# Nanobody variants against a bacterial HEPN domain-containing protein

The target was a bacterial HEPN domain-containing protein.

Target sequence: MLRSGAGLPADTVCFHAQQCVEKYLKALLALRGIAFPKTHNLRALMGLVPRNDQPQFSEDEQDVLTDYATGARYPGWGDVPPREAREAVKLARRIRREIRRLFPKEALPRRKR

Starting nanobody, numbered sequentially along the chain: QVQLQESGGGLVQAGGSLRLSCAASGRTSSIFATGWFRQAPGKEREFVATIRRVFGTEYYTDSVKGRFTISRDNAKNTVYLQMNSLKPDDTAVYYCAARPNKKRPRWSPGSYNYWGQGTQVTVSS

In silico complex, binder last:
């Protein structure tokens, strides 16, 4: 959640959102013993995740988040507006939550009880 | 297999307002973005505005920014173009268009796979 108003540029926030999702998809693949390439491409990683493990994450969402990490801008789409950065964080947090539910309790990062 | 139907065109005096609607039917879940183009007599079809499914991000051509607002009602599969402070230069046939991906520029008509039949907007002096 972008509660604190950390002052980060919108594209930096979106980059972190992509990195979060990439990290959790790779962790899930590792948990399942599935090899994966060194890539930022979330569609490629999602394609390796077993269907029953897949978070709700549309192909369009996968492509949009992937672009934040590659630095690529499609011609005519412009800079990231602040509202888009907030939506990207919300999406990343939901995907993180869905993936974390697939991990055994002892593998989860410590949280306040 | 997406069908688009525009409505809401008409005649209005300069400074007036109109709201265009674009109702989509068929395989609407495949749409990445829906937008509006316009074509004045003797001119090429030009980009006006588009709204992206992912995050609902809106994009506008410079000449309409601040005057036109694009919005979406997903429950009705309908996209709206609210046109305020209309000028005679806004006179054109307005076309709704939809596209399945973002790989090409949003301003290019060739990037859109589905088109409506158009609705006339006429702004009198």
């Amino acid at each position: 959640m972008l509660r604190s108003g950390a002052g980060l540029p919108a594209d930096t926030v979106c980059f972190h959102a992509q990195q979060c999702v990439e990290k959790y998809l790779k962790a899930l693949l590792a948990l399942r013993g599935i090899a994966f390439p060194k890539t930022h491409n979330l569609r490629a990683l999602m394609g390796l995740v077993p269907r029953n493990d897949q978070p709700q994450f549309s192909e369009d969402e996968q492509d949009v988040l992937t672009d934040y990490a590659t630095g690529a801008r499609y011609p005519g789409w412009g800079d990231v507006p602040p509202r888009e950065a907030r939506e990207a964080v919300k999406l990343a947090r939901r995907i993180r939550r869905e993936i974390r539910r697939l991990f055994p309790k002892e593998a989860l990062p410590r949280r306040k009880r | 297999q997406v069908q688009l139907q525009e409505s809401g065109g008409g005649l209005v005096q300069a400074g007036g307002s109109l709201r265009l609607s674009c109702a989509a039917s068929g395989r609407t879940s495949s749409i990445f973005a829906t937008g509006w183009f316009r074509q004045a007599p003797g001119k090429e079809r030009e980009f006006v505005a588009t709204i992206r499914r992912v995050f609902g991000t809106e994009y506008y051509t410079d000449s309409v920014k601040g005057r036109f607002t694009i919005s979406r009602d997903n429950a009705k599969n309908t996209v709206y173009l609210q046109m305020n402070s209309l000028k005679p230069d806004d006179t054109a046939v307005y076309y709704c268009a939809a596209r399945p991906n973002k790989k090409r520029p949003r301003w290019s008509p060739g990037s859109y796979n589905y088109w409506g039949q158009g609705t006339q907007v006429t702004v009198s002096s």

Every structure and binding outcome below came from computational prediction, and none was measured.

## CDR3 and the target loop

Owing to Ser111→Gly in the binder's CDR3, the complex was predicted to strengthen greatly. Neither residue made a steady contact with the target, but binder Arg106 gained a backbone-to-backbone hydrogen bond with target Gly76. Glycine's flexibility may have let CDR3 settle against that target loop. This variant became the parent sequence.

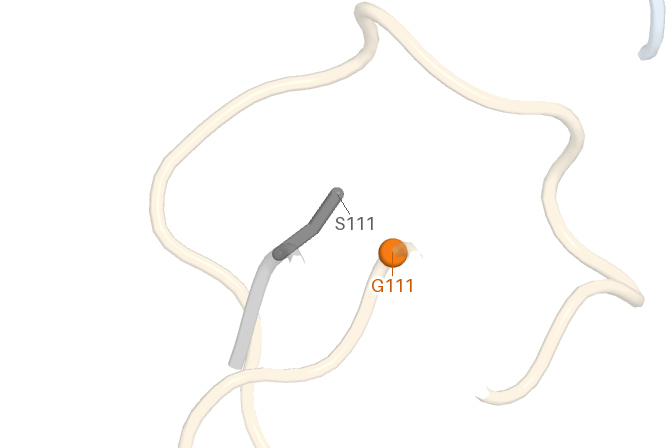
Ser111→Gly, with the old side chain in gray and the new in orange; target residues, blue in close-ups, are too distant to appear here. The close-ups each come from a single predicted structure, whose polar contacts are dashed; some don't hold up in repeat predictions, and the text doesn't count them.

Pro105→Thr appeared to impair predicted binding severely and was discarded. The proline had rested against target Gly76, whereas the threonine variant could not be placed reliably on the target. Proline restricts the backbone, so its ring may have held CDR3 in a suitable shape.

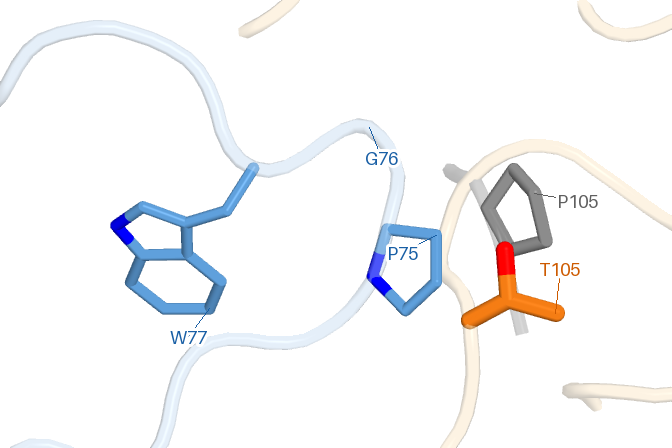
Pro105→Thr beside target Pro75, Gly76 and Trp77.

## CDR1 and CDR2

Introducing Phe32→Arg in CDR1 brought a steep decline in predicted binding, and the parent sequence stood. The phenylalanine had packed against target Trp77, while arginine formed a salt bridge with target Asp67 and the binder shifted. Some packing appeared elsewhere, but binder Arg52 left Trp77, and binder Gly56 and Thr57 lost hydrogen bonds to target Arg83 and Glu84, respectively. The new charge pair apparently could not offset these losses.

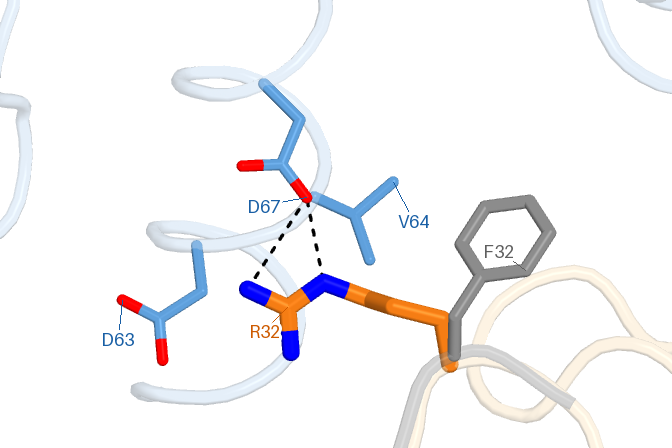
Phe32→Arg near target Asp63, Val64 and Asp67, with the old binder laid onto the new pose.

Against the target, the Phe55→Asn variant was predicted to perform far worse than the parent sequence and was dropped. This CDR2 phenylalanine had nestled among target Val64, Tyr68, Glu84, Glu87, Ala88 and Leu91. With asparagine, no dependable binding arrangement emerged, suggesting that a small polar amide could not fill this largely nonpolar helical pocket.

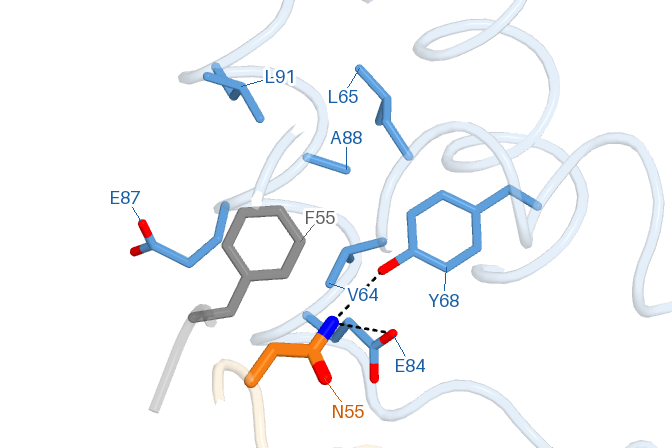
Phe55→Asn among target Val64, Leu65, Tyr68, Glu84, Glu87, Ala88 and Leu91.

Gly56→Val seemed to diminish predicted affinity sharply and was not kept. The backbone of this CDR2 glycine had formed a hydrogen bond with target Arg83, but the valine variant's position on the target was uncertain. A branched side chain may have crowded the site or strained the turn beside binder Phe55.

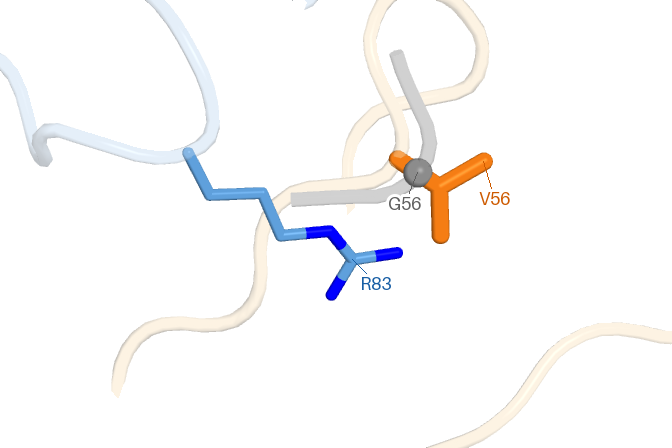
Gly56→Val next to target Arg83.

Owing to Arg52→Tyr in CDR2, the modelled complex weakened greatly, so the change was rejected. Arginine had both lain against target Trp77 and formed a salt bridge with target Glu84. The tyrosine variant yielded no trustworthy arrangement, possibly because a rigid, neutral ring could not replace the flexible, positively charged chain.

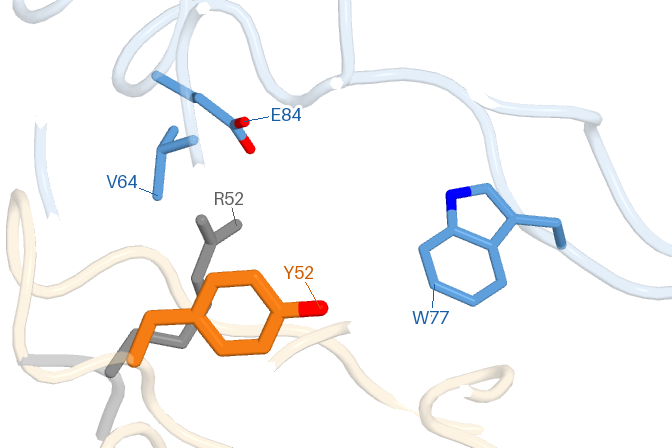
Arg52→Tyr with target Val64, Trp77 and Glu84.

## Around target Gly76, Trp77 and Val64

Arg106→Tyr in CDR3 appeared to improve predicted binding and was carried forward. Tyrosine kept the backbone-to-backbone hydrogen bond with target Gly76 and the packing on target Trp77. It gave up arginine's additional hydrogen bond to the Gly76 backbone and lay against that residue instead. Glycine leaves the backbone exposed, which may have suited a flat aromatic ring.

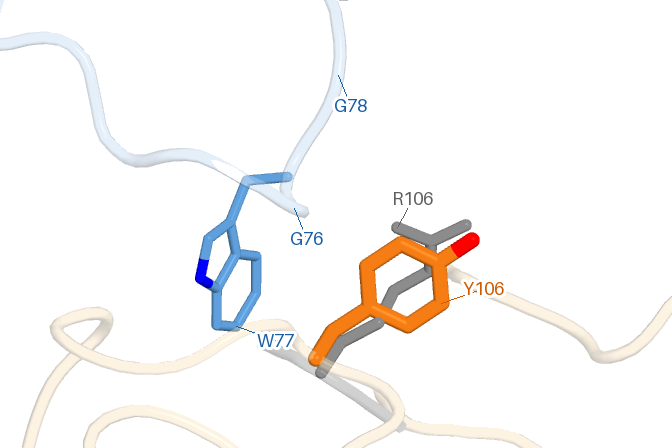
Arg106→Tyr alongside target Gly76, Trp77 and Gly78.

Introducing Asn101→Asp in CDR3 produced essentially no shift in predicted binding, and asparagine was retained. Both residues only grazed target Trp77, so the added negative charge probably lay too far to the edge to matter.

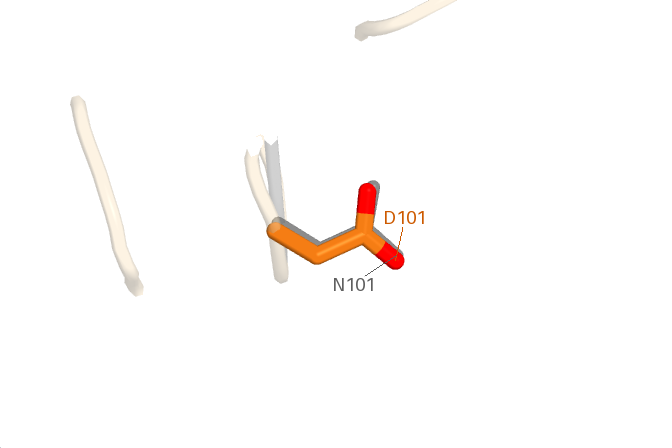
Asn101→Asp, with no target residue near enough to be drawn.

Against the target, the Val54→Ala variant performed far worse than the parent sequence in the prediction and was set aside. This CDR2 valine had packed against target Asp60, Glu61 and Val64, whereas alanine no longer reached Glu61. Removing two methyl groups probably loosened the fit against the helix, even though two of those neighbours were acidic.

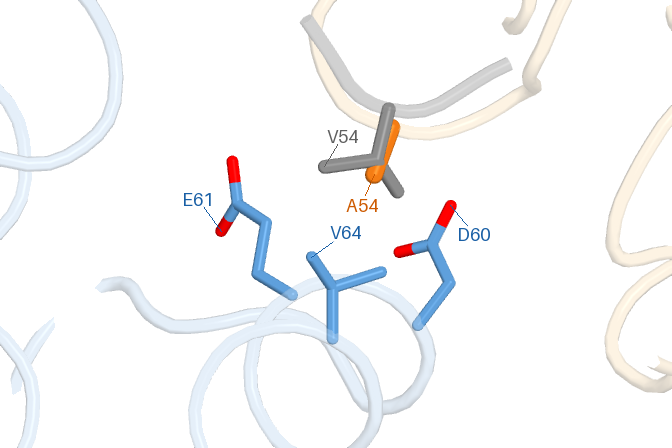
Val54→Ala facing target Asp60, Glu61 and Val64.

Arg99→Lys in CDR3 seemed to diminish predicted affinity and was not adopted. Both residues packed on target Trp77, and the variant even gained a salt bridge between binder Lys102 and target Asp67. These contacts did not explain the decline, although arginine's flat guanidinium group may suit a tryptophan ring better here.

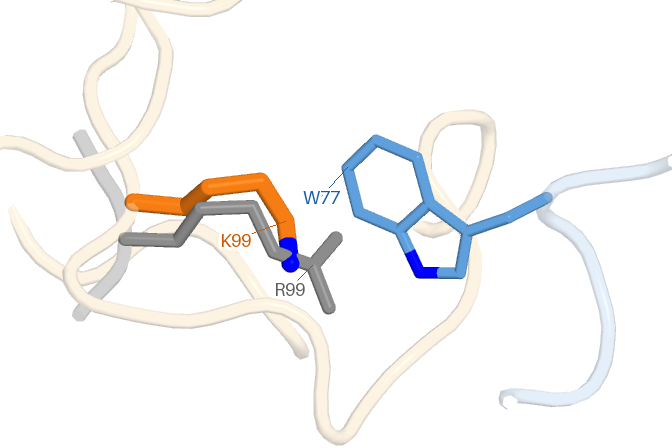
Arg99→Lys against target Trp77.

Owing to Tyr106→Gln, the complex was computed to weaken substantially, and tyrosine stayed. Glutamine still touched target Trp77 and hydrogen-bonded to the backbone of target Gly76, but the packing on Gly76 and the backbone-to-backbone bond were lost. The bridge from binder Lys102 to target Asp67 reappeared without compensating. Of the three residues tried here, tyrosine's ring probably covered the loop best.

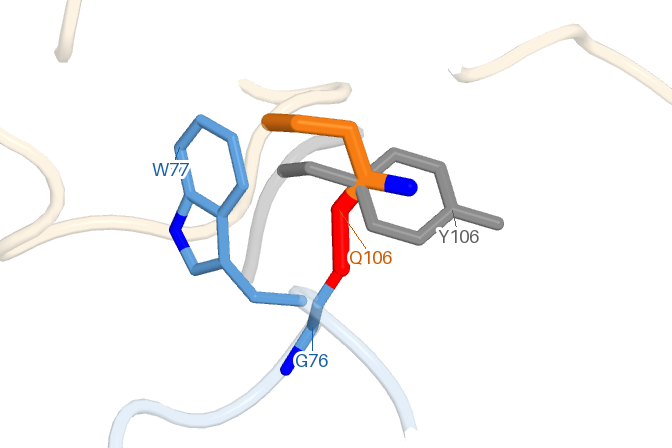
Tyr106→Gln beside target Gly76 and Trp77.

Pro105→Ser appeared to impair modelled binding heavily and was discarded. Serine only brushed target Pro75 and Trp77, in place of proline's packing on target Gly76. Binder Tyr106 also lost its backbone bond with Gly76, although binder Lys102 again paired with target Asp67. Together with the threonine result, this suggested that proline positioned the neighbouring backbone.

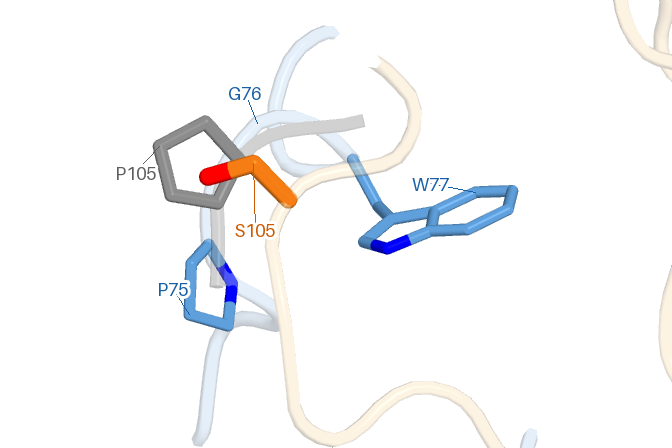
Pro105→Ser near target Pro75, Gly76 and Trp77.

Introducing Trp107→Asp in CDR3 left predicted binding about where it was, and the parent sequence was kept. Tryptophan had rested on target Gly76, while aspartate made no lasting contact. Despite the size of the ring, its contact was apparently dispensable.

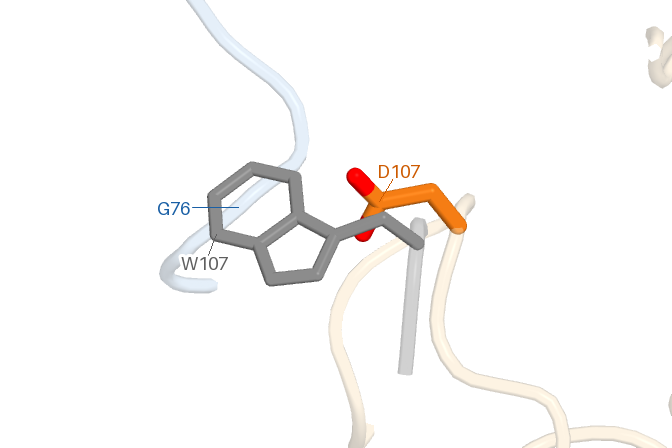
Trp107→Asp near target Gly76.

## CDR1 and CDR2 between the target's loop and helices

Against the target, the Arg52→Lys variant was predicted to perform better than the parent sequence, which it replaced. Lysine preserved both the packing on target Trp77 and the salt bridge with target Glu84, so the contacts did not account for the gain. Given the tyrosine result, a flexible positive side chain seemed important, and the slimmer lysine may have fitted more easily.

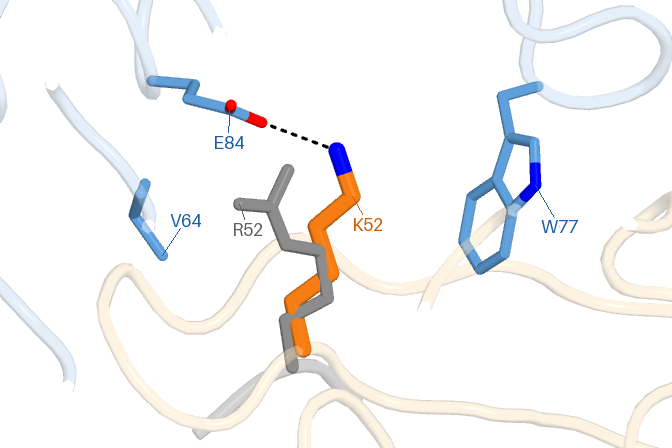
Arg52→Lys with target Val64, Trp77 and Glu84.

Phe32→Asn seemed to reduce predicted affinity greatly and was rejected. Asparagine lost the packing on target Trp77 and found no steady partner. Binder Pro105 and Tyr106 also lost their packing and backbone bond, respectively, with target Gly76. As arginine had also fared poorly here, the aromatic ring probably helped seat the whole target loop.

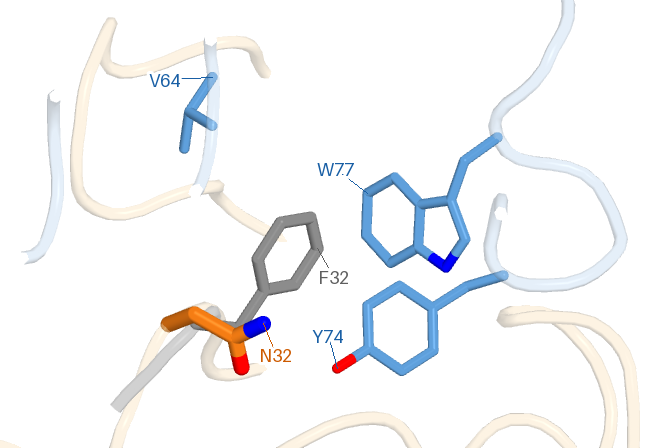
Phe32→Asn near target Val64, Tyr74 and Trp77.

Owing to Arg53→Gly in CDR2, the predicted complex weakened sharply, and the change was dropped. Arginine's salt bridge with target Asp60 disappeared, and glycine made no persistent contact. The lost charge pair was the likely cause, though added backbone flexibility may have contributed.

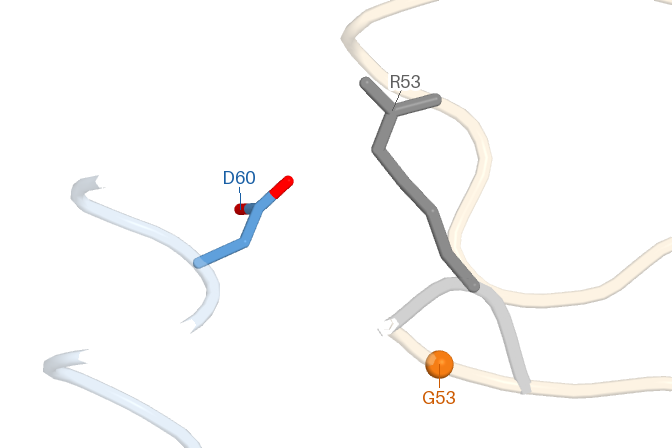
Arg53→Gly opposite target Asp60.

Phe55→Thr appeared to impair predicted binding and was not retained. Threonine kept contact with target Val64 and Glu84 and added hydrogen bonds to Glu84 and, through its backbone, to target Arg83. However, it no longer reached target Tyr68, Glu87, Ala88 or Leu91, and binder Val54 left target Glu61. Binder Lys102 and Lys103 gained contacts with target Asp67 and Tyr74, respectively. As with asparagine, a small polar residue seemed unable to replace the pocket-filling ring.

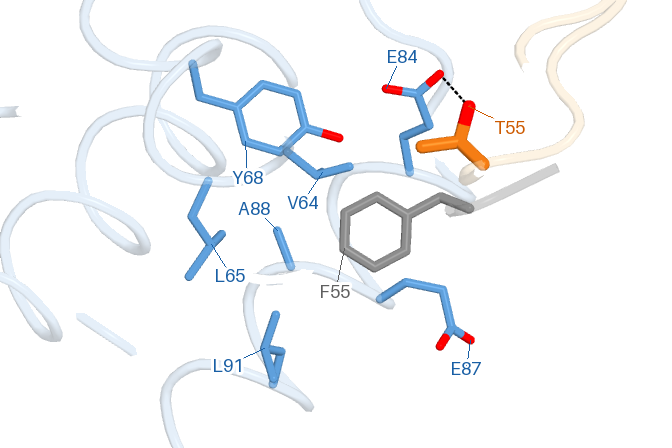
Phe55→Thr among target Val64, Leu65, Tyr68, Glu84, Glu87, Ala88 and Leu91.

## The complete interface

The best design combined Arg52→Lys/Arg106→Tyr/Ser111→Gly. It had a confidently modelled interface and was predicted to bind far better than the starting nanobody.

Final sequence: QVQLQESGGGLVQAGGSLRLSCAASGRTSSIFATGWFRQAPGKEREFVATIKRVFGTEYYTDSVKGRFTISRDNAKNTVYLQMNSLKPDDTAVYYCAARPNKKRPYWSPGGYNYWGQGTQVTVSS

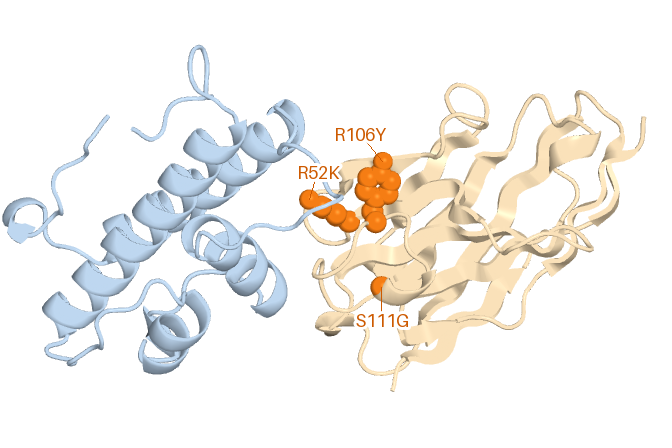
The final complex, with the target in pale blue, the binder in pale orange and the side chains that differ from the start as orange spheres.

On the target's helices, the predictions favored a large hydrophobic ring at binder position 55, filling the pocket around target Val64, Tyr68, Ala88 and Leu91. Beside it, they favored valine over alanine at 54 and glycine over valine at 56. Positive side chains suited the target's acidic residues, with binder Lys52 facing Glu84 and binder Arg53 facing Asp60.

At the target's Gly76–Trp77 loop, the predictions favored aromatic rings at binder positions 32 and 106, arginine over lysine at 99 and proline at 105. Glycine at 111 helped without touching the target, while positions 101 and 107 each tolerated aspartate.

The predictions argued against replacing the key rings at 32, 55, 105 and 106 with the polar residues tried, or removing the positive charges at 52 and 53. Extra hydrogen bonds or a salt bridge to target Asp67 did not make up for lost packing.